# A nanobody against a PIN-domain protein

The target is a predicted nucleic acid-binding protein from Pseudomonadota that contains a PIN domain.

Target sequence: MANKTGIDTNVLVRYLTQDDDVQAKIASNFLENLTLENQGFINNVVIVELIWVLSRHYQKPREYIAMILDEILCMPIFTFENKILLTEVLHIYKNSHADFSDILIRKINELNGCQQTVTFDKRAYKQAGMMALTSDFK

Starting nanobody: QVQLVEYGGGSVQAGGYLRLSCVASGSLLRLYSVGWYRQAPGKERELVASINILGSTDYADSVKGRFTISRDNAKNTVYLQMNSLKPEDTAVYYCAAKRLFKKEYDYWGQGTQVTVSS

Computed backbone of the complex, before any changes:
């Protein structure tokens, strides 16, 4: 049975950005020495937080973010809560203007039997397949 | 499969400069981290400079402040600008590429000779 180590967002950020010489070297050594027998586990919270950091703090465009997520999802050294779900969400993200987290929220809710996801957020109901919450909702 | 070809090697006097190019075909270089390695006679191959897919760079201590790595994804090319060249920079220079999270550089050019005379 393969061993797993959970990976926090900042390990991925240090590796990708190389913005701290000491921590970037530590992160690089850790990540590049993962194996099929000693895998890294990346949960949905880390995925969402990584996207937010790259977008907001590092100003990376959607195209670059999608490219990084493809690399992460393809690597056999990583495991996820639900790789099939993340792959589907990434596909939708690439083919729309929706925020990744909004798509992920909707898809997780669908897998849990929700007929719809309600929101006040205009981009979420216009772009990510959520429903506008108004005073008419029953 | 990416294929890499290095250009720009040659002979130069100490204090001079050269610019190396690594031109890729068969795949988009923007999907790769790229490193420049060098190997002098009788020595092991060493990493000189690298640039990742986000544009973050790293340099060996022996070349910091003198060499600059850059990438032009539109031309599918990575450059190494080598300034203030010294005789100890004499080596065959190789371009190498790897995917993100890989430990090993899997794709290599054939190398280009750089000779720095006193």
């Amino acid at each position: 049975m393969a061993n797993k180590t959970g990976i926090d967002t900042n390990v991925l950020v240090r590796y990708l950005t190389q913005d701290d010489d000491v921590q970037a070297k530590i992160a690089s050594n850790f990540l590049e020495n993962l194996t099929l027998e000693n895998q890294g586990f990346i949960n949905n919270v880390v995925i969402v937080e990584l996207i937010w950091v790259l977008s907001r703090h590092y100003q990376k465009p959607r195209e670059y973010i999608a490219m990084i997520l493809d690399e992460i999802l393809c690597m056999p050294i990583f495991t996820f809560e639900n790789k099939i779900l993340l792959t589907e969400v990434l596909h939708i993200y690439k083919n729309s203007h929706a925020d990744f987290s909004d798509i992920l929220i909707r898809k997780i809710n669908e897998l849990n039997g929700c007929q719809q996801t309600v929101t006040f957020d205009k981009r979420a109901y216009k772009q990510a397949g959520m429903m506008a919450l108004t005073s008419d909702f029953k | 499969q990416v294929q890499l070809v290095e250009y720009g090697g040659g002979s130069v006097q100490a204090g001079g400069y050269l610019r190396l190019s690594c031109v890729a075909s068969g795949s988009l270089l923007r999907l790769y981290s790229v490193g420049w390695y060098r190997q002098a006679p009788g020595k092991e191959r060493e990493l000189v400079a690298s640039i990742n897919i986000l544009g973050s760079t790293d340099y060996a201590d022996s070349v910091k402040g003198r060499f600059t790595i850059s990438r032009d994804n539109a031309k599918n090319t990575v450059y190494l600008q080598m300034n203030s060249l010294k005789p100890e920079d004499t080596a065959v220079y190789y371009c190498a590429a790897k995917r993100l999270f890989k430990k090993e550089y899997d794709y290599w050019g054939q190398g280009t000779q750089v000779t720095v005379s006193s």

Residues are numbered sequentially along each chain, without an antibody numbering scheme. Every structure and every effect on binding described here is computed rather than measured.

The site is mostly helical. It includes the target's nonpolar and aromatic L12, Y15, L16, Y64, M67, I68 and I72, with M75 and F78 in loops, and the acidic E32, E63 and E71. At the start, the binder's CDR1 lies against M67, CDR2 against L16 to Q18, K60 and I68, and CDR3 against Y15, E32, E71 and M75. Mutations always refer to the binder, and each round starts from the working design, the best so far.

## Round 1: R30N and L54F

With R30N and L54F, the modelled interface improves. In CDR2, phenylalanine keeps leucine's contacts with the target's L16, K60 and I68 and also reaches its T17, L54 and Y64, so the ring plausibly fills this largely nonpolar patch better. In CDR1, position 30 trades its salt bridge to E63 and its contact with M67 for contact and a backbone hydrogen bond with Y64. The binder's S56 loses its hydrogen bond to T17. The two effects cannot be separated, and both mutations are carried forward.

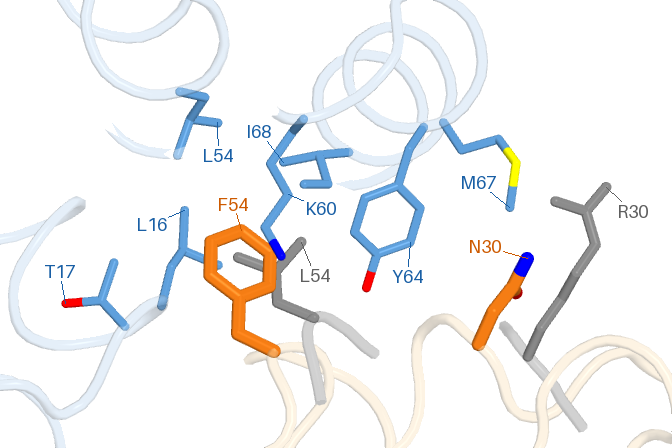
L54F and R30N near the target's L16, K60, Y64 and I68, with old side chains gray, new ones orange and target residues blue. Dashes in these pictures mark polar contacts in a single prediction; the discussion ignores those that don't recur across predictions.

## Round 2: N30S and N52H

Computed binding goes up with N30S and N52H. Serine engages Y64 just as asparagine did. At 52, asparagine offered only a hydrogen bond to the target's L16 backbone, whereas histidine bonds to the backbones of Y15 and L16 and rests against both residues and Q18. A ring that also hydrogen-bonds seems suited to this partly polar edge. Elsewhere, the binder's L31 gains I68 and E71, while its L100 loses E71. The working design takes both mutations.

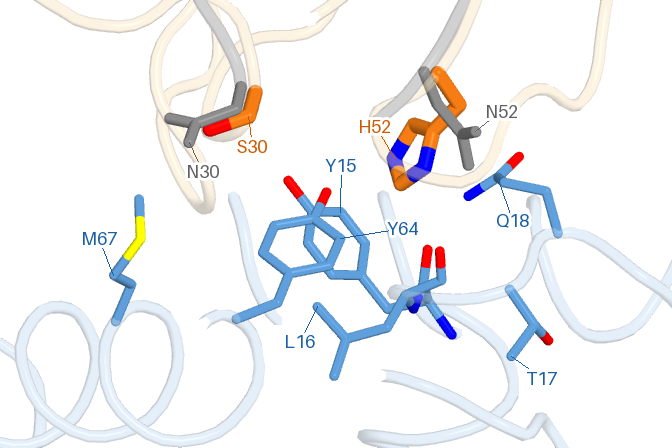
N52H and N30S with the target's Y15, L16, Q18 and Y64.

## Round 3: L29F, S30P and R99F

The variant with L29F, S30P and R99F is expected to be a stronger binder. Position 29 has no lasting target contact before or after. Proline keeps the backbone bond to Y64, adds contact with M67 and may stiffen CDR1. In CDR3, F99 replaces a salt bridge to E71 with packing against E71 and M75. The binder's L28 now reaches E71, F101 reaches L12, and L100 exchanges L16 for M75. Broader nonpolar contact may outweigh the lost charge pair. All three mutations are kept.

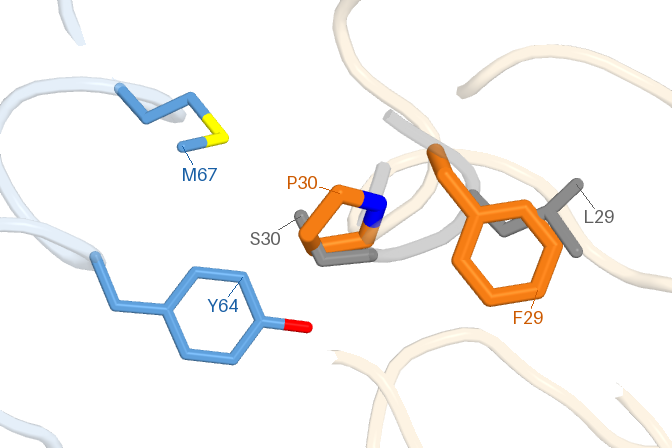
S30P and L29F with the target's Y64 and M67.

## Round 4: H52N and F101W

H52N with F101W makes the modelled interface deteriorate sharply, leaving no reliable placement for the nanobody. F101 had sat among the target's L12, Y15, L31, I72, M75 and F78, and tryptophan may be too large for that pocket. Asparagine at 52 was compatible with a bound model earlier, which points toward F101W without isolating it. Neither is kept.

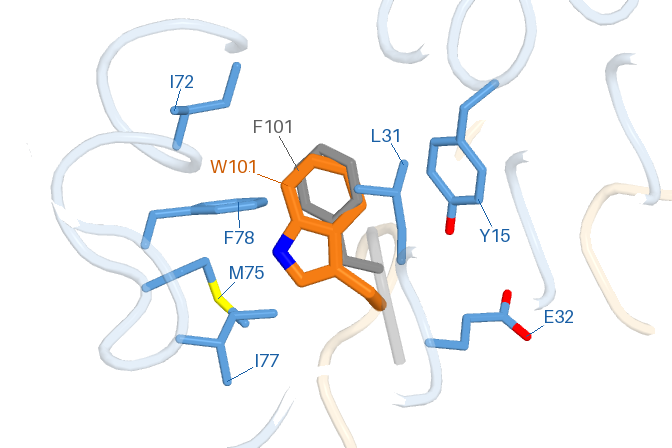
F101W among the target's Y15, L31, I72, M75 and F78.

## Round 5: P30W and H52W

Computed binding goes down with P30W and H52W. W30 retains proline's contacts. W52 hydrogen-bonds to the target's Y15 and L16 backbones but no longer packs against L16. Although the binder's S56 gains a bond to the Q18 backbone, L28 loses E71 and L100 loses M75. The bulky rings may shift the loops slightly, and the working design stays as it is.

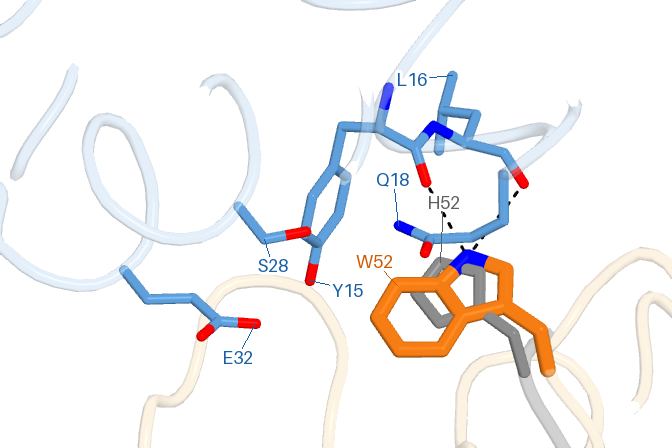
H52W beside the target's Y15, L16 and Q18.

## Round 6: P30R and F54M

P30R and F54M leave computed binding about level. Arginine restores the salt bridge to E63 and keeps Y64, but gives up M67. Methionine covers much of phenylalanine's patch, missing the target's L54 and I68. The binder's L28 also loses M67 and E71, and L100 loses M75. Gains and losses may cancel, and the pair is not adopted.

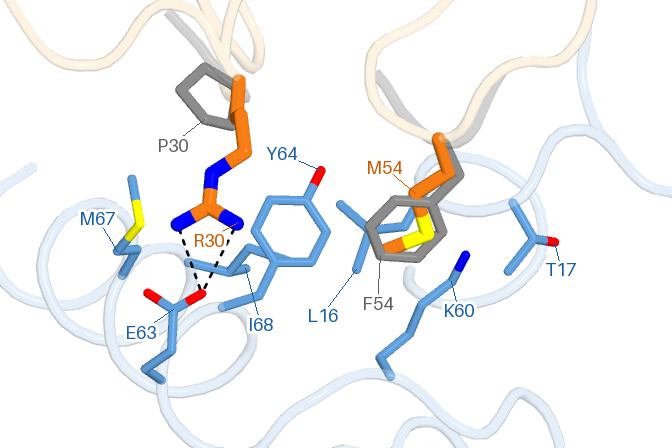
F54M and P30R with the target's L16, K60, E63, Y64 and I68.

## Round 7: L31Y and F54Y

The L31Y and F54Y variant is expected to be a much weaker binder, and its position on the target is uncertain. The binder's L31 had fitted against M67, I68 and E71, where tyrosine may be too bulky. At 54, the added hydroxyl could be buried without a partner. Either could be responsible, and both are dropped.

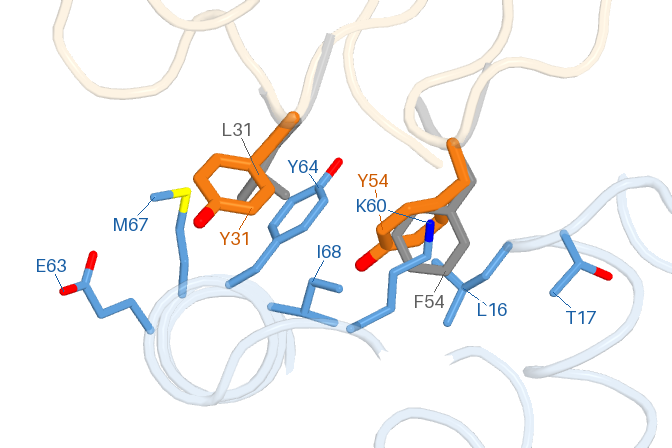
F54Y and L31Y, laid onto the earlier design's pose, near the target's L16, Y64, M67 and I68.

## Round 8: P30L and L100R

After P30L and L100R, computed binding falls steeply and no convincing complex forms. L100 had lain against the target's Y15 and M75, so arginine would bring a charge onto a nonpolar surface. Position 30 has accepted varied side chains, making L100R the likelier cause. Both are set aside.

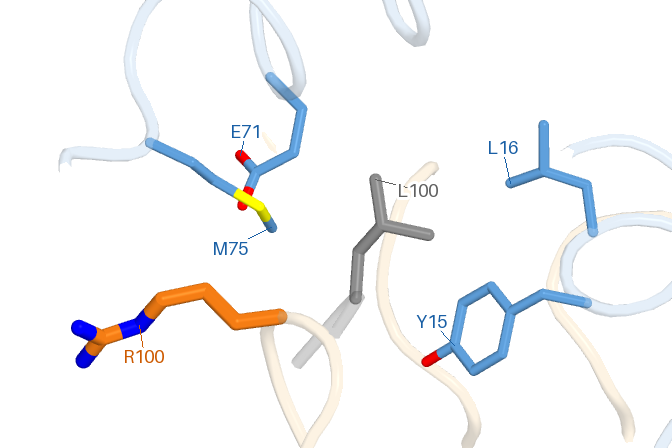
L100R with the target's Y15, L16, E71 and M75.

## Round 9: F54Y and F101E

The modelled interface deteriorates severely with F54Y and F101E, and the nanobody has no dependable pose. Glutamate would put a charge in the hydrophobic pocket that F101 filled, probably at a high cost in lost hydration. The hydroxyl at 54 may add to the damage. Neither mutation goes forward.

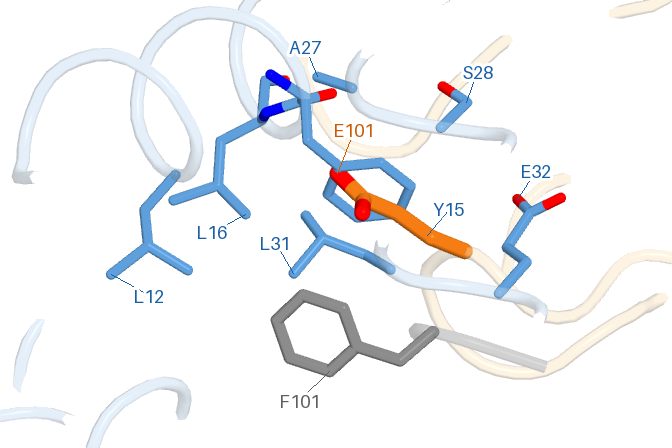
F101E, laid onto the earlier design's pose, near the target's L12, Y15 and L31.

## Round 10: L28R and K103R

With L28R and K103R, the modelled interface is about as good as before. R28 keeps leucine's contacts with the target's M67 and E71 and adds salt bridges to D70 and E71. R103 keeps the hydrogen bond to N33 but loses lysine's packing there. The new charge pairs may earn little because water competes for them. The working design is unchanged.

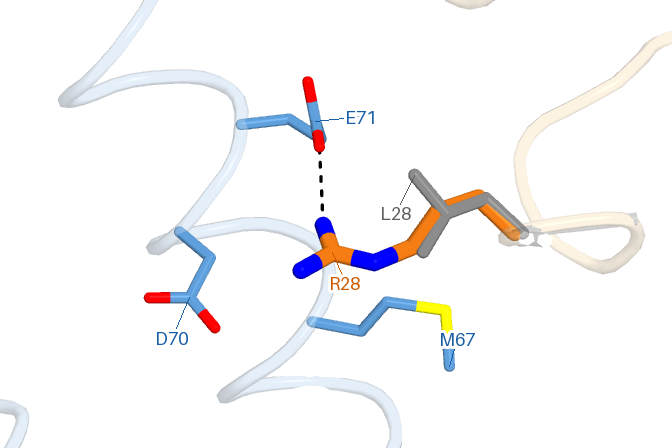
L28R beside the target's M67, D70 and E71.

## Round 11: H52V, F54L and K98A

Computed binding drops far with H52V, F54L and K98A, and no trustworthy pose remains. Valine's side chain cannot make histidine's hydrogen bond to the target's Y15, leucine earlier covered less than phenylalanine, and alanine removes the salt bridge to E32. The losses may add up, though their shares are unknown. All three are discarded.

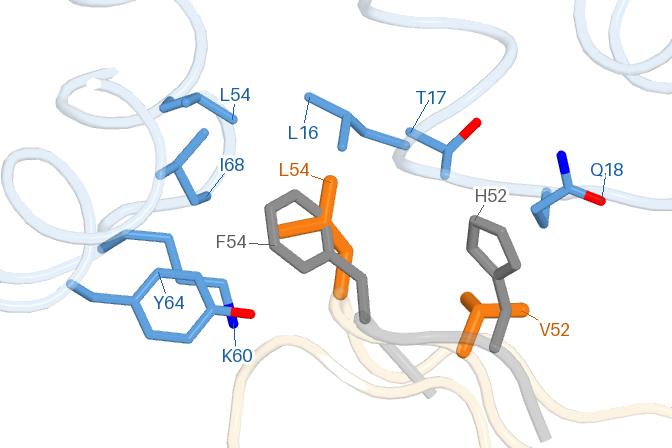
F54L and H52V with the target's L16, Q18, Y64 and I68.

## Round 12: S56L and L100F

S56L and L100F give what is expected to be a weaker binder. Leucine at 56 touches the target's Q18, as serine did. F100 keeps Y15 and M75 and extends to L16, I68, E71 and I72. These richer contacts do not explain the decline, though crowding by the ring or a greasy side chain beside polar Q18 might. The pair is not kept.

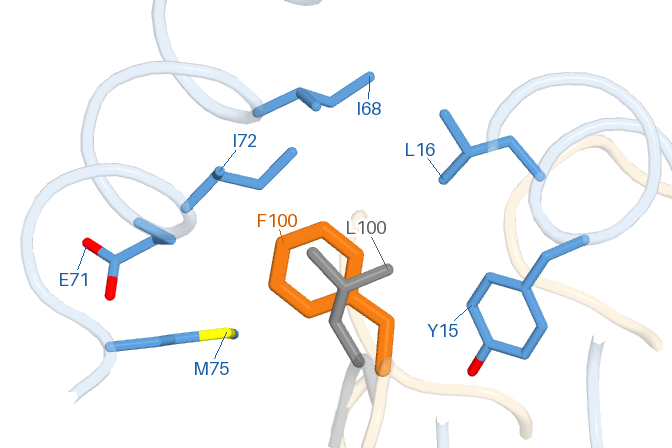
L100F among the target's Y15, L16, I68, E71, I72 and M75.

## Round 13: H52D and K103Y

H52D with K103Y sends computed binding far down, with no well-defined complex. Aspartate lacks histidine's ring and cannot ordinarily donate a hydrogen bond to a backbone carbonyl of the target. Tyrosine may also disturb the bond that K103 made to N33. Both are left out.

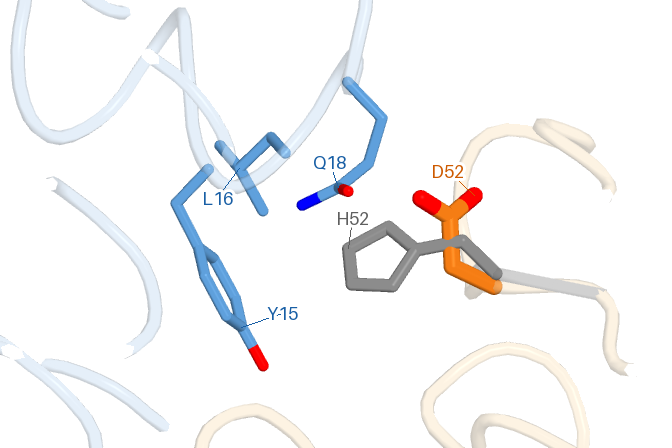
H52D, laid onto the earlier design's pose, beside the target's Y15, L16 and Q18.

## Round 14: L28N, P30I and F101A

Under L28N, P30I and F101A, the modelled interface deteriorates drastically and the binder cannot be placed with confidence. Alanine would leave the pocket around the target's Y15 and F78 largely empty, a plausible main cause. The CDR1 mutations may also loosen contact with M67. None is retained.

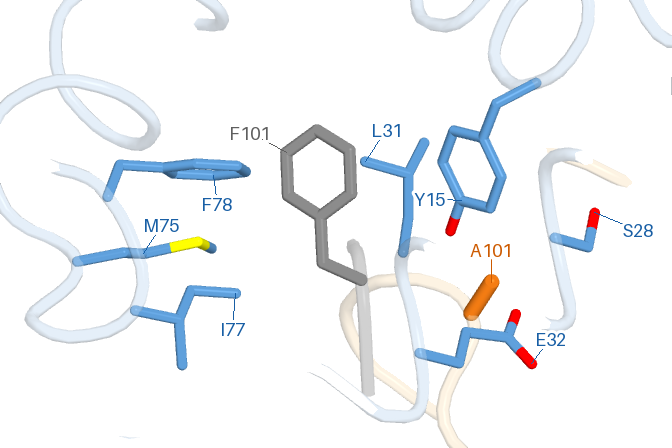
F101A with the target's Y15, L31, M75 and F78.

## Round 15: L31Y and F54G

The design carrying L31Y and F54G is expected to be a far weaker binder. Glycine abandons phenylalanine's patch and only grazes the target's T17 and Q18. Y31 keeps M67 but exchanges I68 and E71 for Y64. The binder's P30 loses its bond to Y64 and contact with M67, and L28 loses E71. A new hydrogen bond from S56 to Q18 apparently cannot compensate, and the variant is dropped.

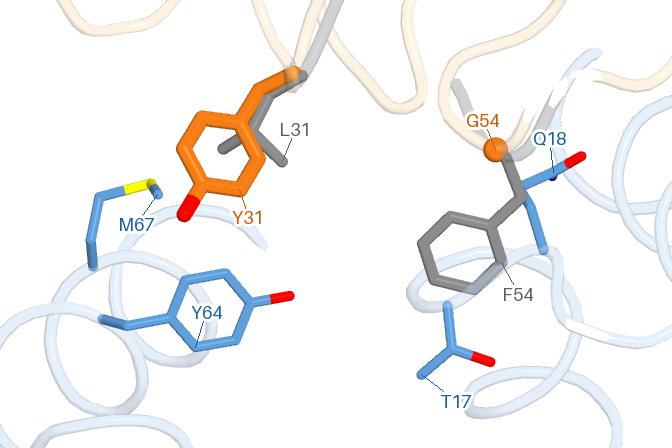
F54G and L31Y, with the old binder laid onto the new pose, near the target's T17, Q18, Y64 and M67.

## Round 16: F54M and K102T

Computed binding holds roughly steady with F54M and K102T. Methionine keeps phenylalanine's contacts except I68, suggesting that a long, flexible nonpolar side chain can also serve. Position 102 merely brushes the target's E32 in either form. The binder's L31 gains Y64 and L100 loses M75. The working design stands.

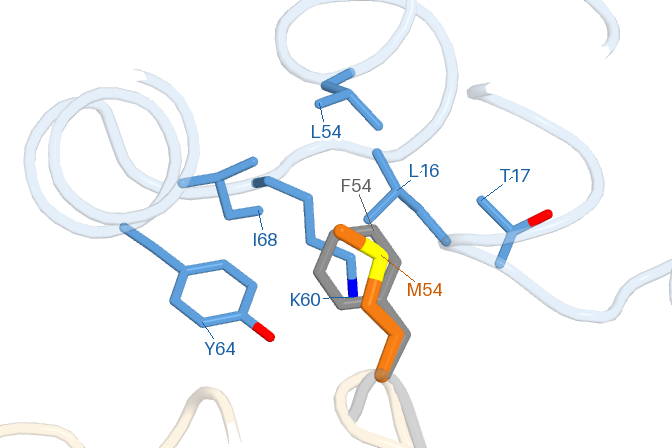
F54M with the target's L16, T17, L54, K60, Y64 and I68.

## The final design

The best design comes from round 3 and differs from the start by L29F, R30P, N52H, L54F and R99F. It is expected to be a much stronger binder, and its interface is modelled with confidence.

Final sequence: QVQLVEYGGGSVQAGGYLRLSCVASGSLFPLYSVGWYRQAPGKERELVASIHIFGSTDYADSVKGRFTISRDNAKNTVYLQMNSLKPEDTAVYYCAAKFLFKKEYDYWGQGTQVTVSS

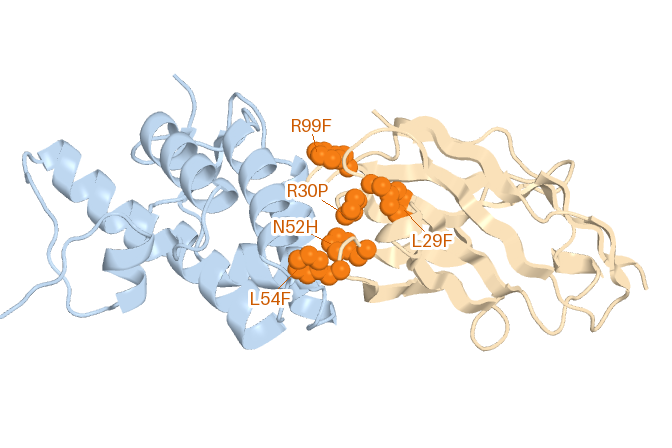
The final complex, with the target pale blue, the binder pale orange and side chains that differ from the start as orange spheres.

## What this target wants

The predictions favor well-fitted nonpolar side chains at two places, though every mutation was tested alongside others. The binder's F101 fills the pocket between the target's Y15, I72, M75 and F78, and variants with a larger, smaller or charged residue there all fare much worse. Position 54 covers the patch around L16 and Y64, where phenylalanine is favored and methionine appears comparable.

Around these, the models favor histidine at 52 to bond with the target's Y15 backbone, leucine at 31 and 100, and a position 30, here proline, that keeps its backbone bond to Y64. F99 lies against E71 and M75, while K98 and K103 supply polar links to E32 and N33. Positions 28 and 102 seem more permissive.

The predictions argue against charge at 100 or 101, tyrosine at 31 or 54, glycine at 54, and tryptophan, valine or aspartate at 52. Extra salt bridges at the rim bring no clear computed gain, and more contacts alone do not ensure a better modelled interface.